The target was shikimate kinase from Planctomycetota.

Target sequence: MPTLPLRRHIILMGLRASGKSTLGAETALLLGVPFVDLDDRTRAILGDPTVAKAFERVGEPGFRAAESTALAEALAQPPQVIALGGGTPTAPRAADALAAARRESRALLVFLDLPLELLAERLAAHQGDRPSLTGRGVVEEIEDVARMRRPLYAALAELRFFEPLRATALVSIITSQVGSDSSSTRG

Starting minibinder sequence: EIEIISDEELRKIMKKHPEYFKKRYKVLKGNGKITEDQFFKLFKKLLNDHGPEAILTLIALLA

Predicted starting complex, target first:
């Protein structure tokens, strides 16, 4: 069966530790398209080695402006896989661009909506000594961010997953949706 | 981990679907980020992490 070209950007959204970058990179590899980590592109535009240093230098408004530029540049390319930064949908320009891309069938927006306990576990495992706070404190910090951001992700998303998603499953969903707008996971 | 593809098996699959792998390598190589050896290891890890049979079935569909 001949391969169909990717018709829409695949956009992955989710909180920190949701696995957006790993899933995105693996999905892009399987599909044969570029992978863009939006935080990396934003840092490249700003010339900073980390997101934290970028925030210190230009503030959140400066970071969100550069992020909107990075998003616009990524969306102007042929279809590819894009992992958003955790805060990308909080900026109105970025949110509007994502909504327009979805409405115009230029992007498939996927929300990796993992349980907070799993995210806290992953953050503790990746941060080494960062879990010096109580387990309750880590969960509370993530819960505050989730309360603010989950509604924004949900409003944009076409697909929403509540458990870890494998790249093989995502590719299968993408290739089965050629020519139709399926949302079985929206229920 | 139990389902691990050997180097020889992966090379056979790459020969069976040369345009599939050439396209993926070209995409990654385009930024000067990866050697042929690194690409081979990356794809081997992908197959082993997800189960070689599942990935191989998908490659056959996409090729």
């Amino acid at each position: 069966m001949p391969t169909l070209p990717l018709r829409r950007h695949i956009i992955l959204m989710g909180l920190r530790a949701s696995g957006k970058s790993t899933l995105g990179a693996e999905t892009a590899l399987l599909l044969g398209v570029p992978f863009v980590d939006l935080d990396d592109r934003t840092r490249a535009i700003l010339g900073d080695p980390t997101v934290a240093k970028a925030f210190e230098r230009v503030g959140e408004p400066g970071f969100r402006a550069a992020e909107s530029t990075a998003l616009a540049e990524a969306l102007a390319q042929p279809p590819q896989v894009i992992a958003l930064g955790g805060g990308t949908p909080t900026a109105p320009r970025a949110a509007d661009a994502l909504a327009a891309a979805r409405r115009e069938s230029r992007a498939l927006l996927v929300f990796l909506d993992l349980p907070l306990e799993l995210l806290a576990e992953r953050l503790a495992a990746h941060q080494g000594d960062r879990p010096s706070l109580t387990g309750r404190g880590v969960v509370e910090e993530i819960e505050d961010v989730a309360r603010m951001r989950r509604p924004l992700y949900a409003a944009l998303a076409e697909l929403r997953f509540f458990e870890p998603l494998r790249a093989t499953a995502l590719v299968s969903i993408i290739t089965s949706q050629v020519g139709s707008d399926s949302s079985s996971t929206r229920g | 981990e139990i389902e691990i593809i050997s180097d020889e098996e992966l090379r056979k699959i790459m020969k069976k679907h040369p345009e599939y792998f050439k396209k993926r390598y070209k995409v990654l190589k385009g930024n000067g980020k990866i050697t042929e050896d690194q690409f081979f290891k990356l794809f081997k890890k992908l197959l082993n992490d997800h189960g070689p049979e599942a990935i191989l079935t998908l490659i056959a569909l996409l090729a």

All structures and binding effects described here are model predictions, and experiments might show otherwise.

The first mutant had glutamine in place of Asn31 in binder helix 2, valine in place of Leu46 and asparagine in place of His50 in helix 3, and isoleucine in place of Leu58 in helix 4. Asn31 had no steady contact, Leu46 lay against the target's Glu26, Leu29 and Leu30, His50 hydrogen-bonded to its Glu26 and Arg166, and Leu58 touched its Thr168 and Val171. Under these changes, the interface was predicted to become stronger than in the starting design, and the mutant became the reference for comparison.

Gln31 reached the target's Pro34 and hydrogen-bonded to its Phe35 backbone. Asn50 kept a bond to Glu26 and added others to Ala167 and Thr168. Val46 gave up Leu30, while Ile58 kept the leucine's partners. The added hydrogen bonds may have helped, but no change was tested alone.

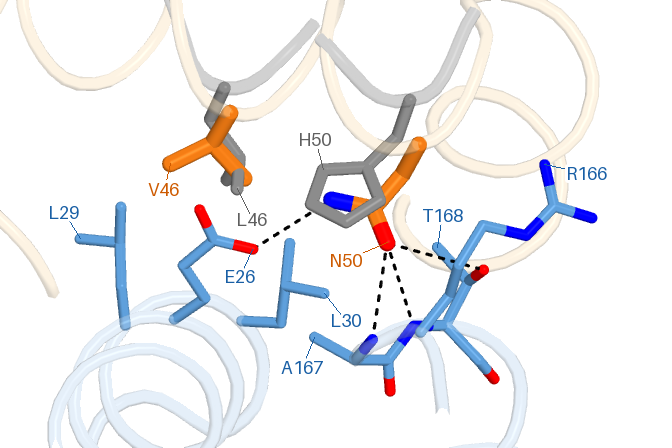
Asparagine in place of His50 and valine in place of Leu46, with old side chains gray, new ones orange, and target residues including Glu26, Leu29 and Thr168 blue. Only one of the repeated predictions is pictured each time, with dashes for its possible hydrogen bonds; the description keeps to bonds found in a majority of the models.

The next mutant carried proline in place of Asp49 (helix 3), proline in place of Ile58 and isoleucine in place of Leu61 (helix 4), and glycine in place of the terminal Ala63. On the target, Asp49 lay near the like-charged Glu26, Ile58 touched Thr168 and Val171, Leu61 touched Thr175, and Ala63 grazed Met1. The predicted effect on binding was severely detrimental. No reliable bound arrangement emerged, possibly because proline, lacking a backbone amide hydrogen, disrupted the helices.

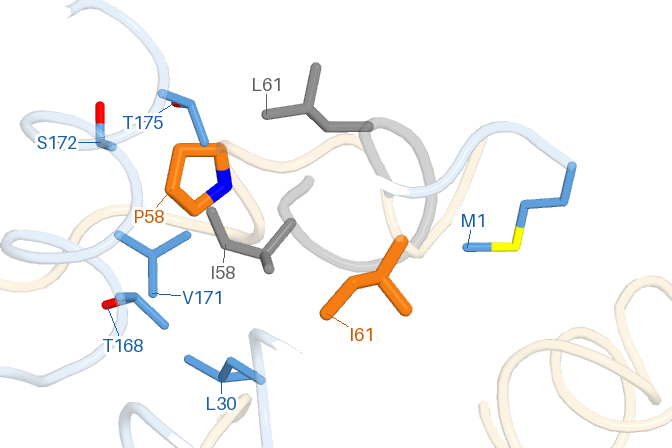
Proline in place of Ile58 and isoleucine in place of Leu61, beside target Thr168, Val171 and Thr175.

Serine was then put in place of Ala63, which only skimmed the target's Met1. Following this change, the modelled complex showed improved binding, and the mutant became the reference. Ser63 merely brushed the target's Met1 and Thr3, so its own contacts did not explain the gain. Elsewhere, binder Val46 and Asp49 settled against target Leu30 and Glu26, respectively.

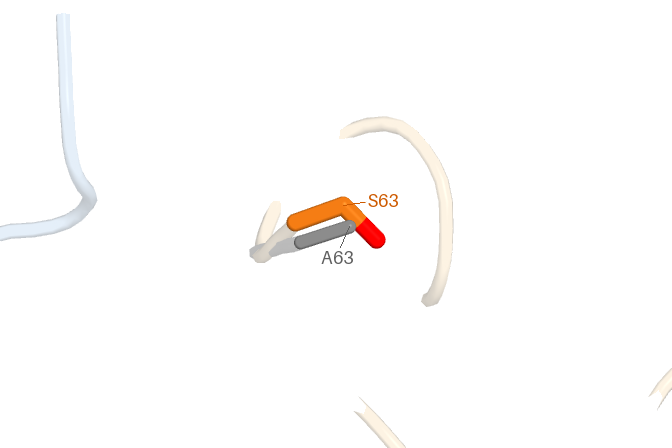
Serine in place of Ala63, with no target residue near enough to be drawn.

Another mutant combined alanine in place of Leu28 (helix 2), methionine in place of Phe43, leucine in place of Asp49 (both helix 3) and aspartate in place of Leu62 (helix 4). Leu28 and Phe43 had rested on the target's Leu29, Asp49 on its Glu26, and Leu62 on its Leu31, with a backbone hydrogen bond to its Thr3. Following these changes, the target was predicted to be bound far worse than by the reference. Met43 retained Leu29, but Leu49 hardly reached Glu26, and Ala28 and Asp62 had no lasting partner. A charge at the nonpolar site of Leu62 was one plausible cause.

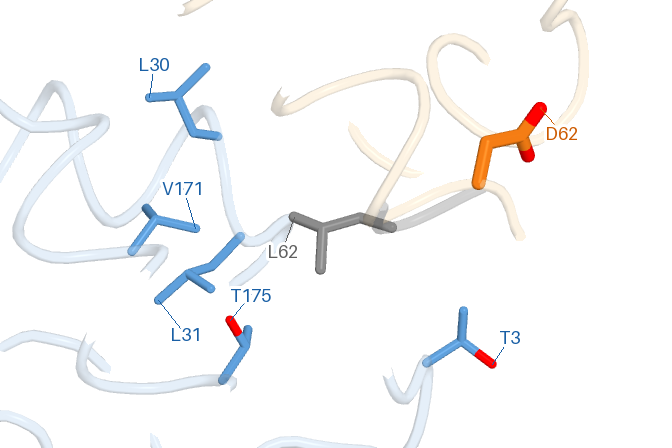
Aspartate in place of Leu62, near target Thr3, Leu31 and Thr175.

Glutamate was tried in place of Ile58, the helix 4 residue lying against the target's Thr168 and Val171. Due to this change, the modelled interaction was severely undermined. The binder could not be placed with confidence. A carboxylate pays heavily for shedding water, and this largely nonpolar patch probably offered little in return.

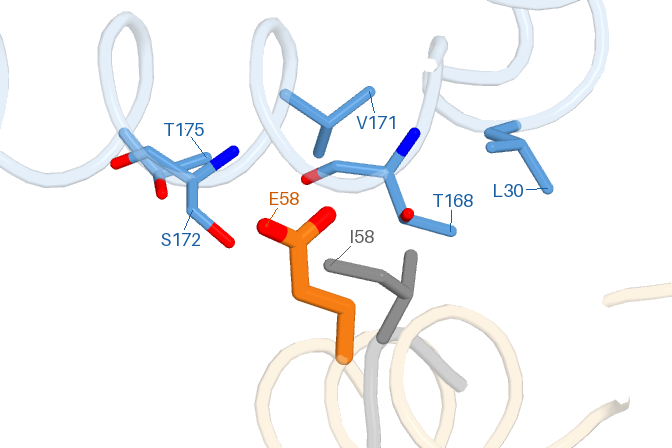
Glutamate in place of Ile58, overlaid on the reference pose near target Thr168 and Val171.

The following mutant had lysine in place of Arg24 and methionine in place of Gln31 in helix 2, with methionine in place of Asp49 and glutamine in place of Asn50 in helix 3. Arg24 had hydrogen-bonded to the target backbone at Leu29, Leu30 and Leu31, Gln31 to its Phe35, and Asn50 to its Glu26, Ala167 and Thr168, while Asp49 adjoined Glu26. These changes greatly weakened predicted binding, leaving no dependable pose. Lysine lacks arginine's broad array of donors, methionine cannot replace an amide's bonds, and glutamine is longer than asparagine, so several anchors may have failed together.

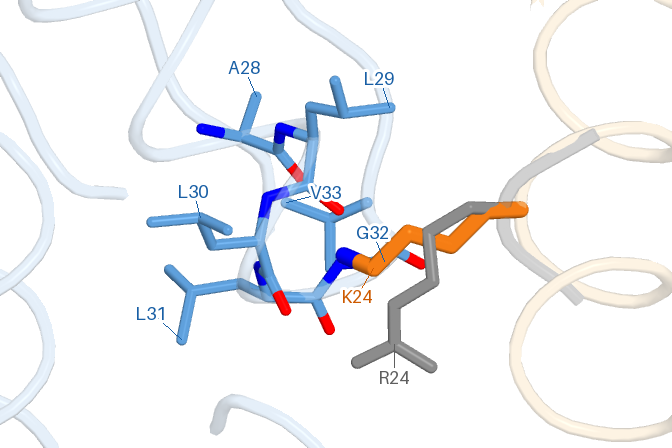
Lysine in place of Arg24, overlaid on the reference pose beside target Leu29, Leu30 and Leu31.

Arginine was placed in helix 2 in place of Lys23, which barely met the target's Gly32. Under this change, the interface was predicted to become neither stronger nor weaker, and the reference was kept. Arg23 only brushed the target's Leu31 and Gly32, as might be expected of a peripheral position exchanging one positive side chain for another.

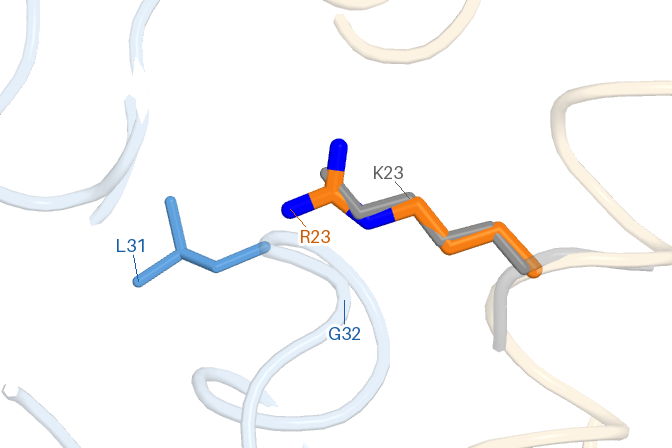
Arginine in place of Lys23, near target Leu31 and Gly32.

Lysine was next put in place of Leu61, which sat in helix 4 against the target's Thr175. The computed effect on binding was essentially neutral, and the change was not retained. Lys61 hydrogen-bonded to Thr175, although a few binder contacts elsewhere lapsed. Threonine offers both a methyl and a hydroxyl group, which may explain why either partner served.

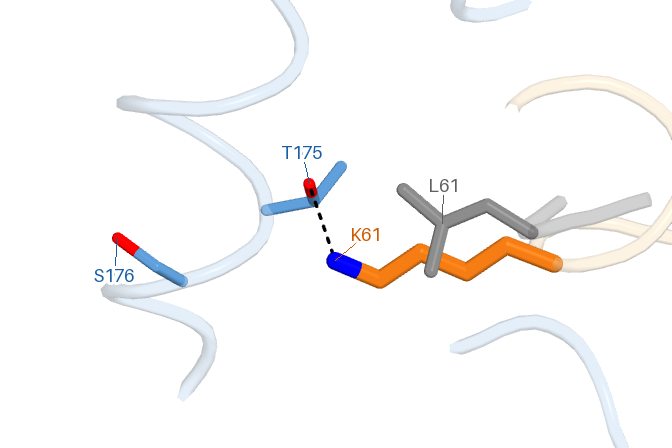
Lysine in place of Leu61, beside target Thr175 and Ser176.

A further mutant bore glutamine in place of Tyr20 and tryptophan in place of Val27 in helix 2, with glutamate in place of Leu42 and methionine in place of Phe43 in helix 3. Tyr20 had hydrogen-bonded to the target's Leu30 backbone, Val27 had touched its Val33 and Pro34, and the other two had covered its Leu29. Following these changes, the modelled complex showed greatly impaired binding.

Gln20 lost the bond, Glu42 scarcely reached Leu29, and Met43 stayed on it. Trp27 lay against the target's Pro2, Gly32 and Val33, while the binder's Gln31 lost its hold on Pro34 and Phe35. The bulky ring may have displaced this edge of the interface, though a charge beside Leu29 was also suspect.

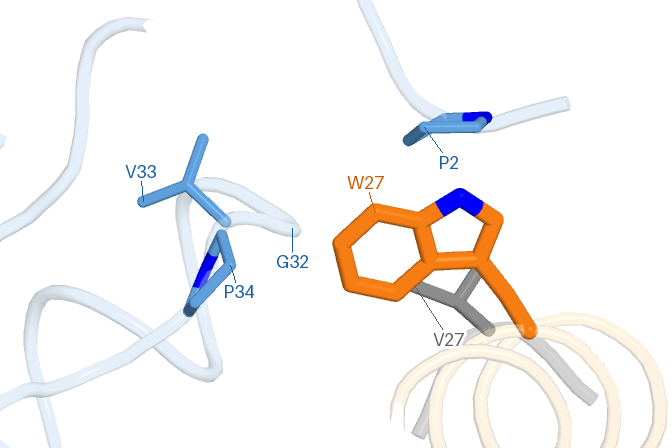
Tryptophan in place of Val27 near target Pro2, Gly32, Val33 and Pro34, with the reference binder overlaid on the mutant's pose.

Valine was introduced in place of Leu28, a helix 2 contact of the target's Leu29. Following this change, the target was predicted to be bound much worse than by the reference. Val28 hardly touched Leu29, and in distant helix 4, Ile55 and Ile58 lost the target's Thr168, Ile58 also leaving its Val171. Valine branches close to the backbone and suits helices poorly, so it may have distorted the binder.

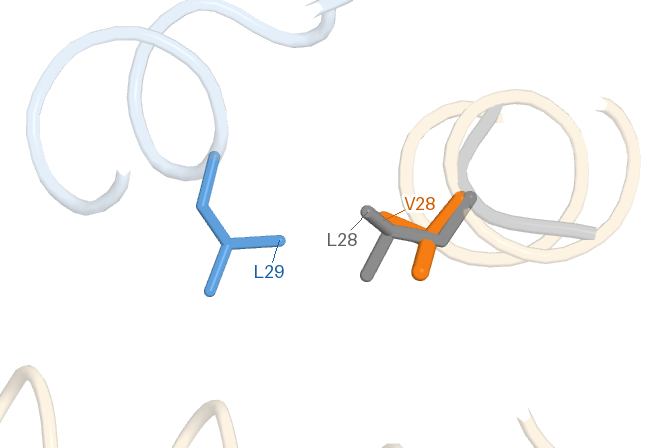
Valine in place of Leu28, beside target Leu29.

Next came glutamate in place of Arg24 and leucine in place of Val27 (helix 2), tyrosine in place of Asp49 (helix 3) and methionine in place of Ala54 (helix 4). On the target, Arg24 had bonded to the backbone from Leu29 to Leu31, Val27 had touched Val33 and Pro34, Asp49 Glu26, and Ala54 Thr168. Due to these changes, the predicted interaction was badly undermined, and no credible complex was obtained. Glutamate cannot donate hydrogen bonds to backbone carbonyls, making it a likely contributor, although the larger side chains could also have crowded the interface.

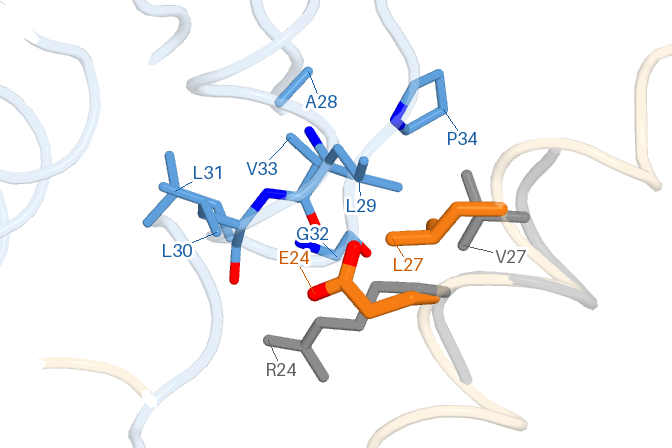
Glutamate in place of Arg24 and leucine in place of Val27, overlaid on the reference pose along target Leu29 to Pro34.

Lysine was tested in place of Phe43, whose ring extended from helix 3 to the target's Leu29. This change sharply weakened predicted binding. Lys43 made only glancing contact with Leu29. A flexible, charged chain was presumably a poor cover for that leucine, and it may also have loosened the binder's own packing.

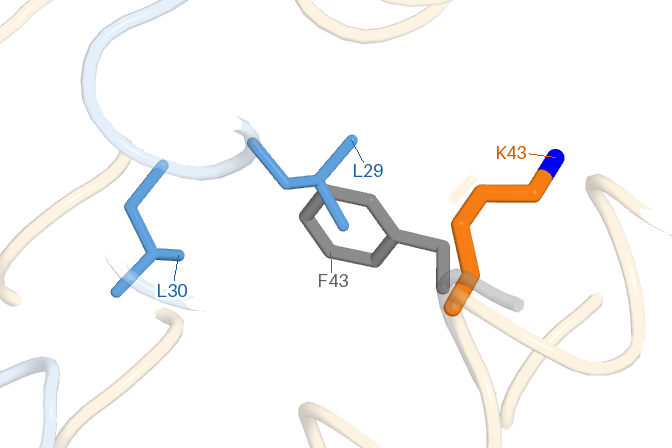
Lysine in place of Phe43, near target Leu29 and Leu30.

Glycine was put in place of Tyr20, which hydrogen-bonded from helix 2 to the target's Leu30 backbone. Under this change, the interface was predicted to become weaker. Gly20 had no steady contact, and binder Arg24 lost its bond to target Leu31. Contacts gained elsewhere, including a salt bridge from binder Glu53 to target Arg166, apparently did not make up for the missing tyrosine.

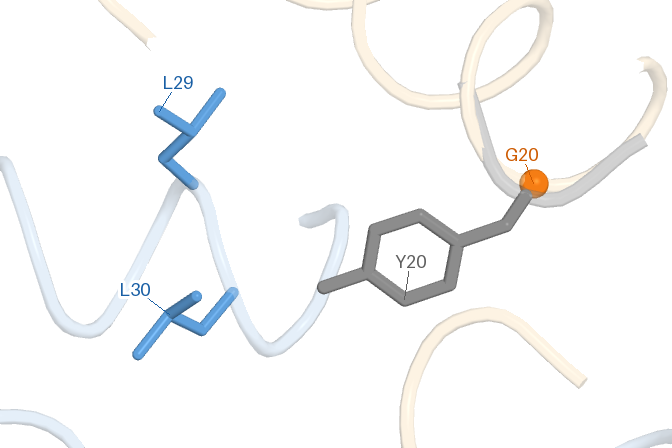
Glycine in place of Tyr20, near target Leu29 and Leu30.

Lysine was then set in place of Leu62, which ended helix 4 against the target's Leu31 and bonded through its backbone to Thr3. The computed effect on binding was strongly detrimental. Lys62 only skirted the target's N-terminus, and binder Ala54, Ile58 and Leu61 lost contacts with target Thr168 or Thr175. The leucine seemed to have been holding this helix down.

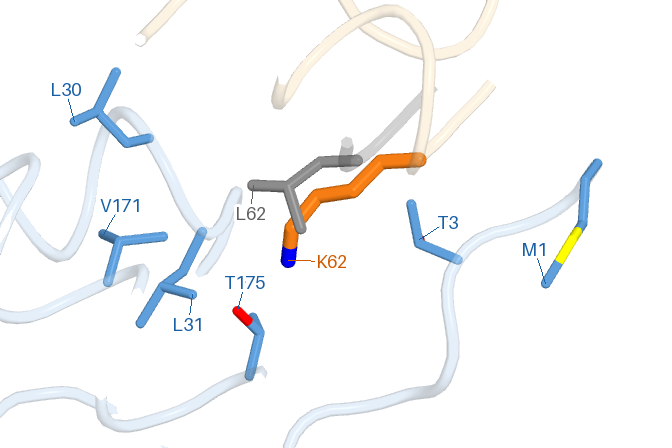
Lysine in place of Leu62, near target Thr3, Leu31 and Thr175.

Arginine was tried in place of Asp49, which faced the target's Glu26 from helix 3. Following this change, the modelled complex showed improved binding, and the mutant became the reference. Arg49 formed a salt bridge with Glu26, while the binder's Lys45 gave up its own. Binder Asn50 and Leu62 also gained packing against target Ala167 and Thr175, respectively. Turning repulsion into attraction was the likely benefit.

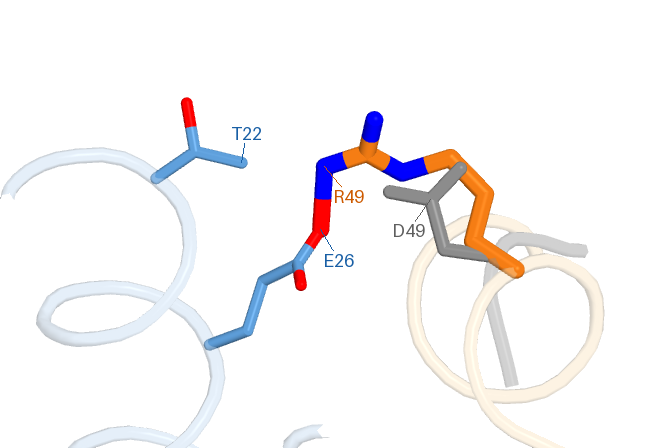
Arginine in place of Asp49, beside target Thr22 and Glu26.

Alanine was now tested alone in place of Leu28, still resting on the target's Leu29. Following this change, the target was predicted to be bound about as well as by the reference, which was kept. Ala28 had no steady contact, while binder Val27 gained target Gly32 and Val46 regained Leu30. The leucine's contact thus appeared dispensable here. Since alanine favors helices, valine's earlier cost may have reflected its shape, although the two were tested on different references.

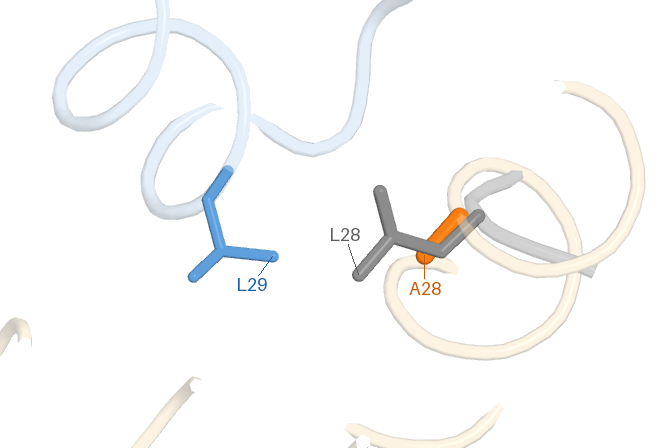
Alanine in place of Leu28, beside target Leu29.

Lysine in place of Leu62 was revisited in the Arg49 reference, where the leucine touched the target's Leu31 and Thr175. Due to this change, the predicted interaction was severely undermined. Lys62 lost both partners and only grazed target Thr3, while binder Asn50 lost some contact with target Ala167 and Thr168. The repeated result suggested that this site needed a nonpolar side chain.

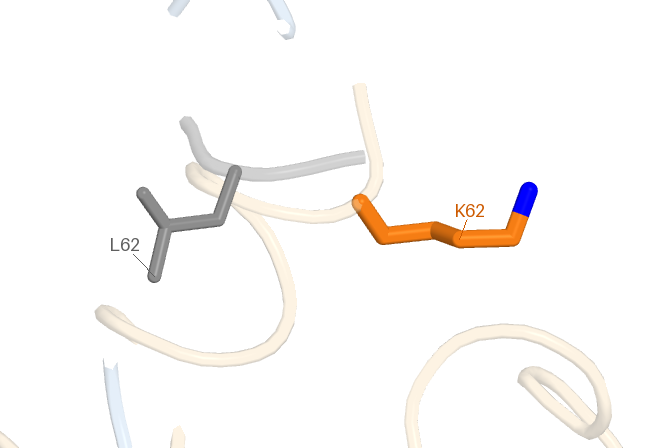
Lysine in place of Leu62, with the reference binder overlaid on the mutant's pose and no target residue near enough to be drawn.

The best design overall was the Arg49 reference, which also carried Gln31, Val46, Asn50, Ile58 and Ser63. It had a confidently modelled interface and was predicted to bind far better than the starting design.

Final sequence: EIEIISDEELRKIMKKHPEYFKKRYKVLKGQGKITEDQFFKLFKKVLNRNGPEAILTIIALLS

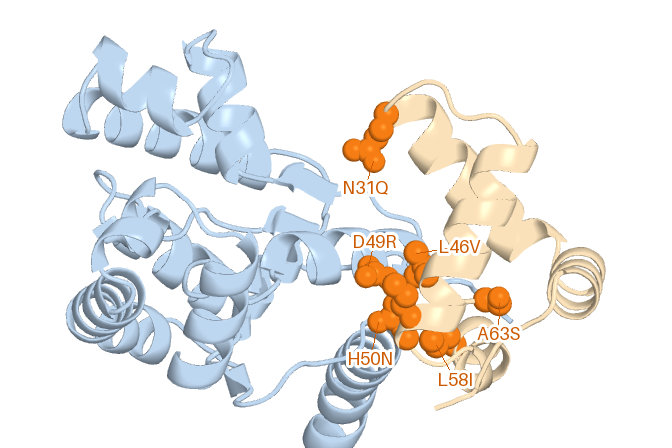
The whole final complex, with the target pale blue, the binder pale orange, and side chains differing from the start as orange spheres.

The predictions favored a nonpolar center ringed by polar anchors. Binder Leu42, Phe43 and Val46 covered the target's Leu29, Ala54 and Ile58 met its Thr168, with Ile58 also on Val171, and Leu62 spanned its Leu31 and Thr175. Around them, binder Tyr20 and Arg24 bonded to the target backbone around Leu30, Val27 and Gln31 held the stretch from Val33 to Phe35, and the short amide of Asn50 linked Glu26 with Ala167 and Thr168. The target's Glu26 favored a positive partner at binder position 49.

Binder positions 23 and 61 tolerated arginine and lysine, respectively, and position 28 tolerated alanine. The predictions disfavored the charged residues tried at 43, 58 and 62, valine at 28 and glycine at 20. Helical prolines, tryptophan at 27 and replacements for Arg24 also looked best avoided, although these were seen only alongside other changes.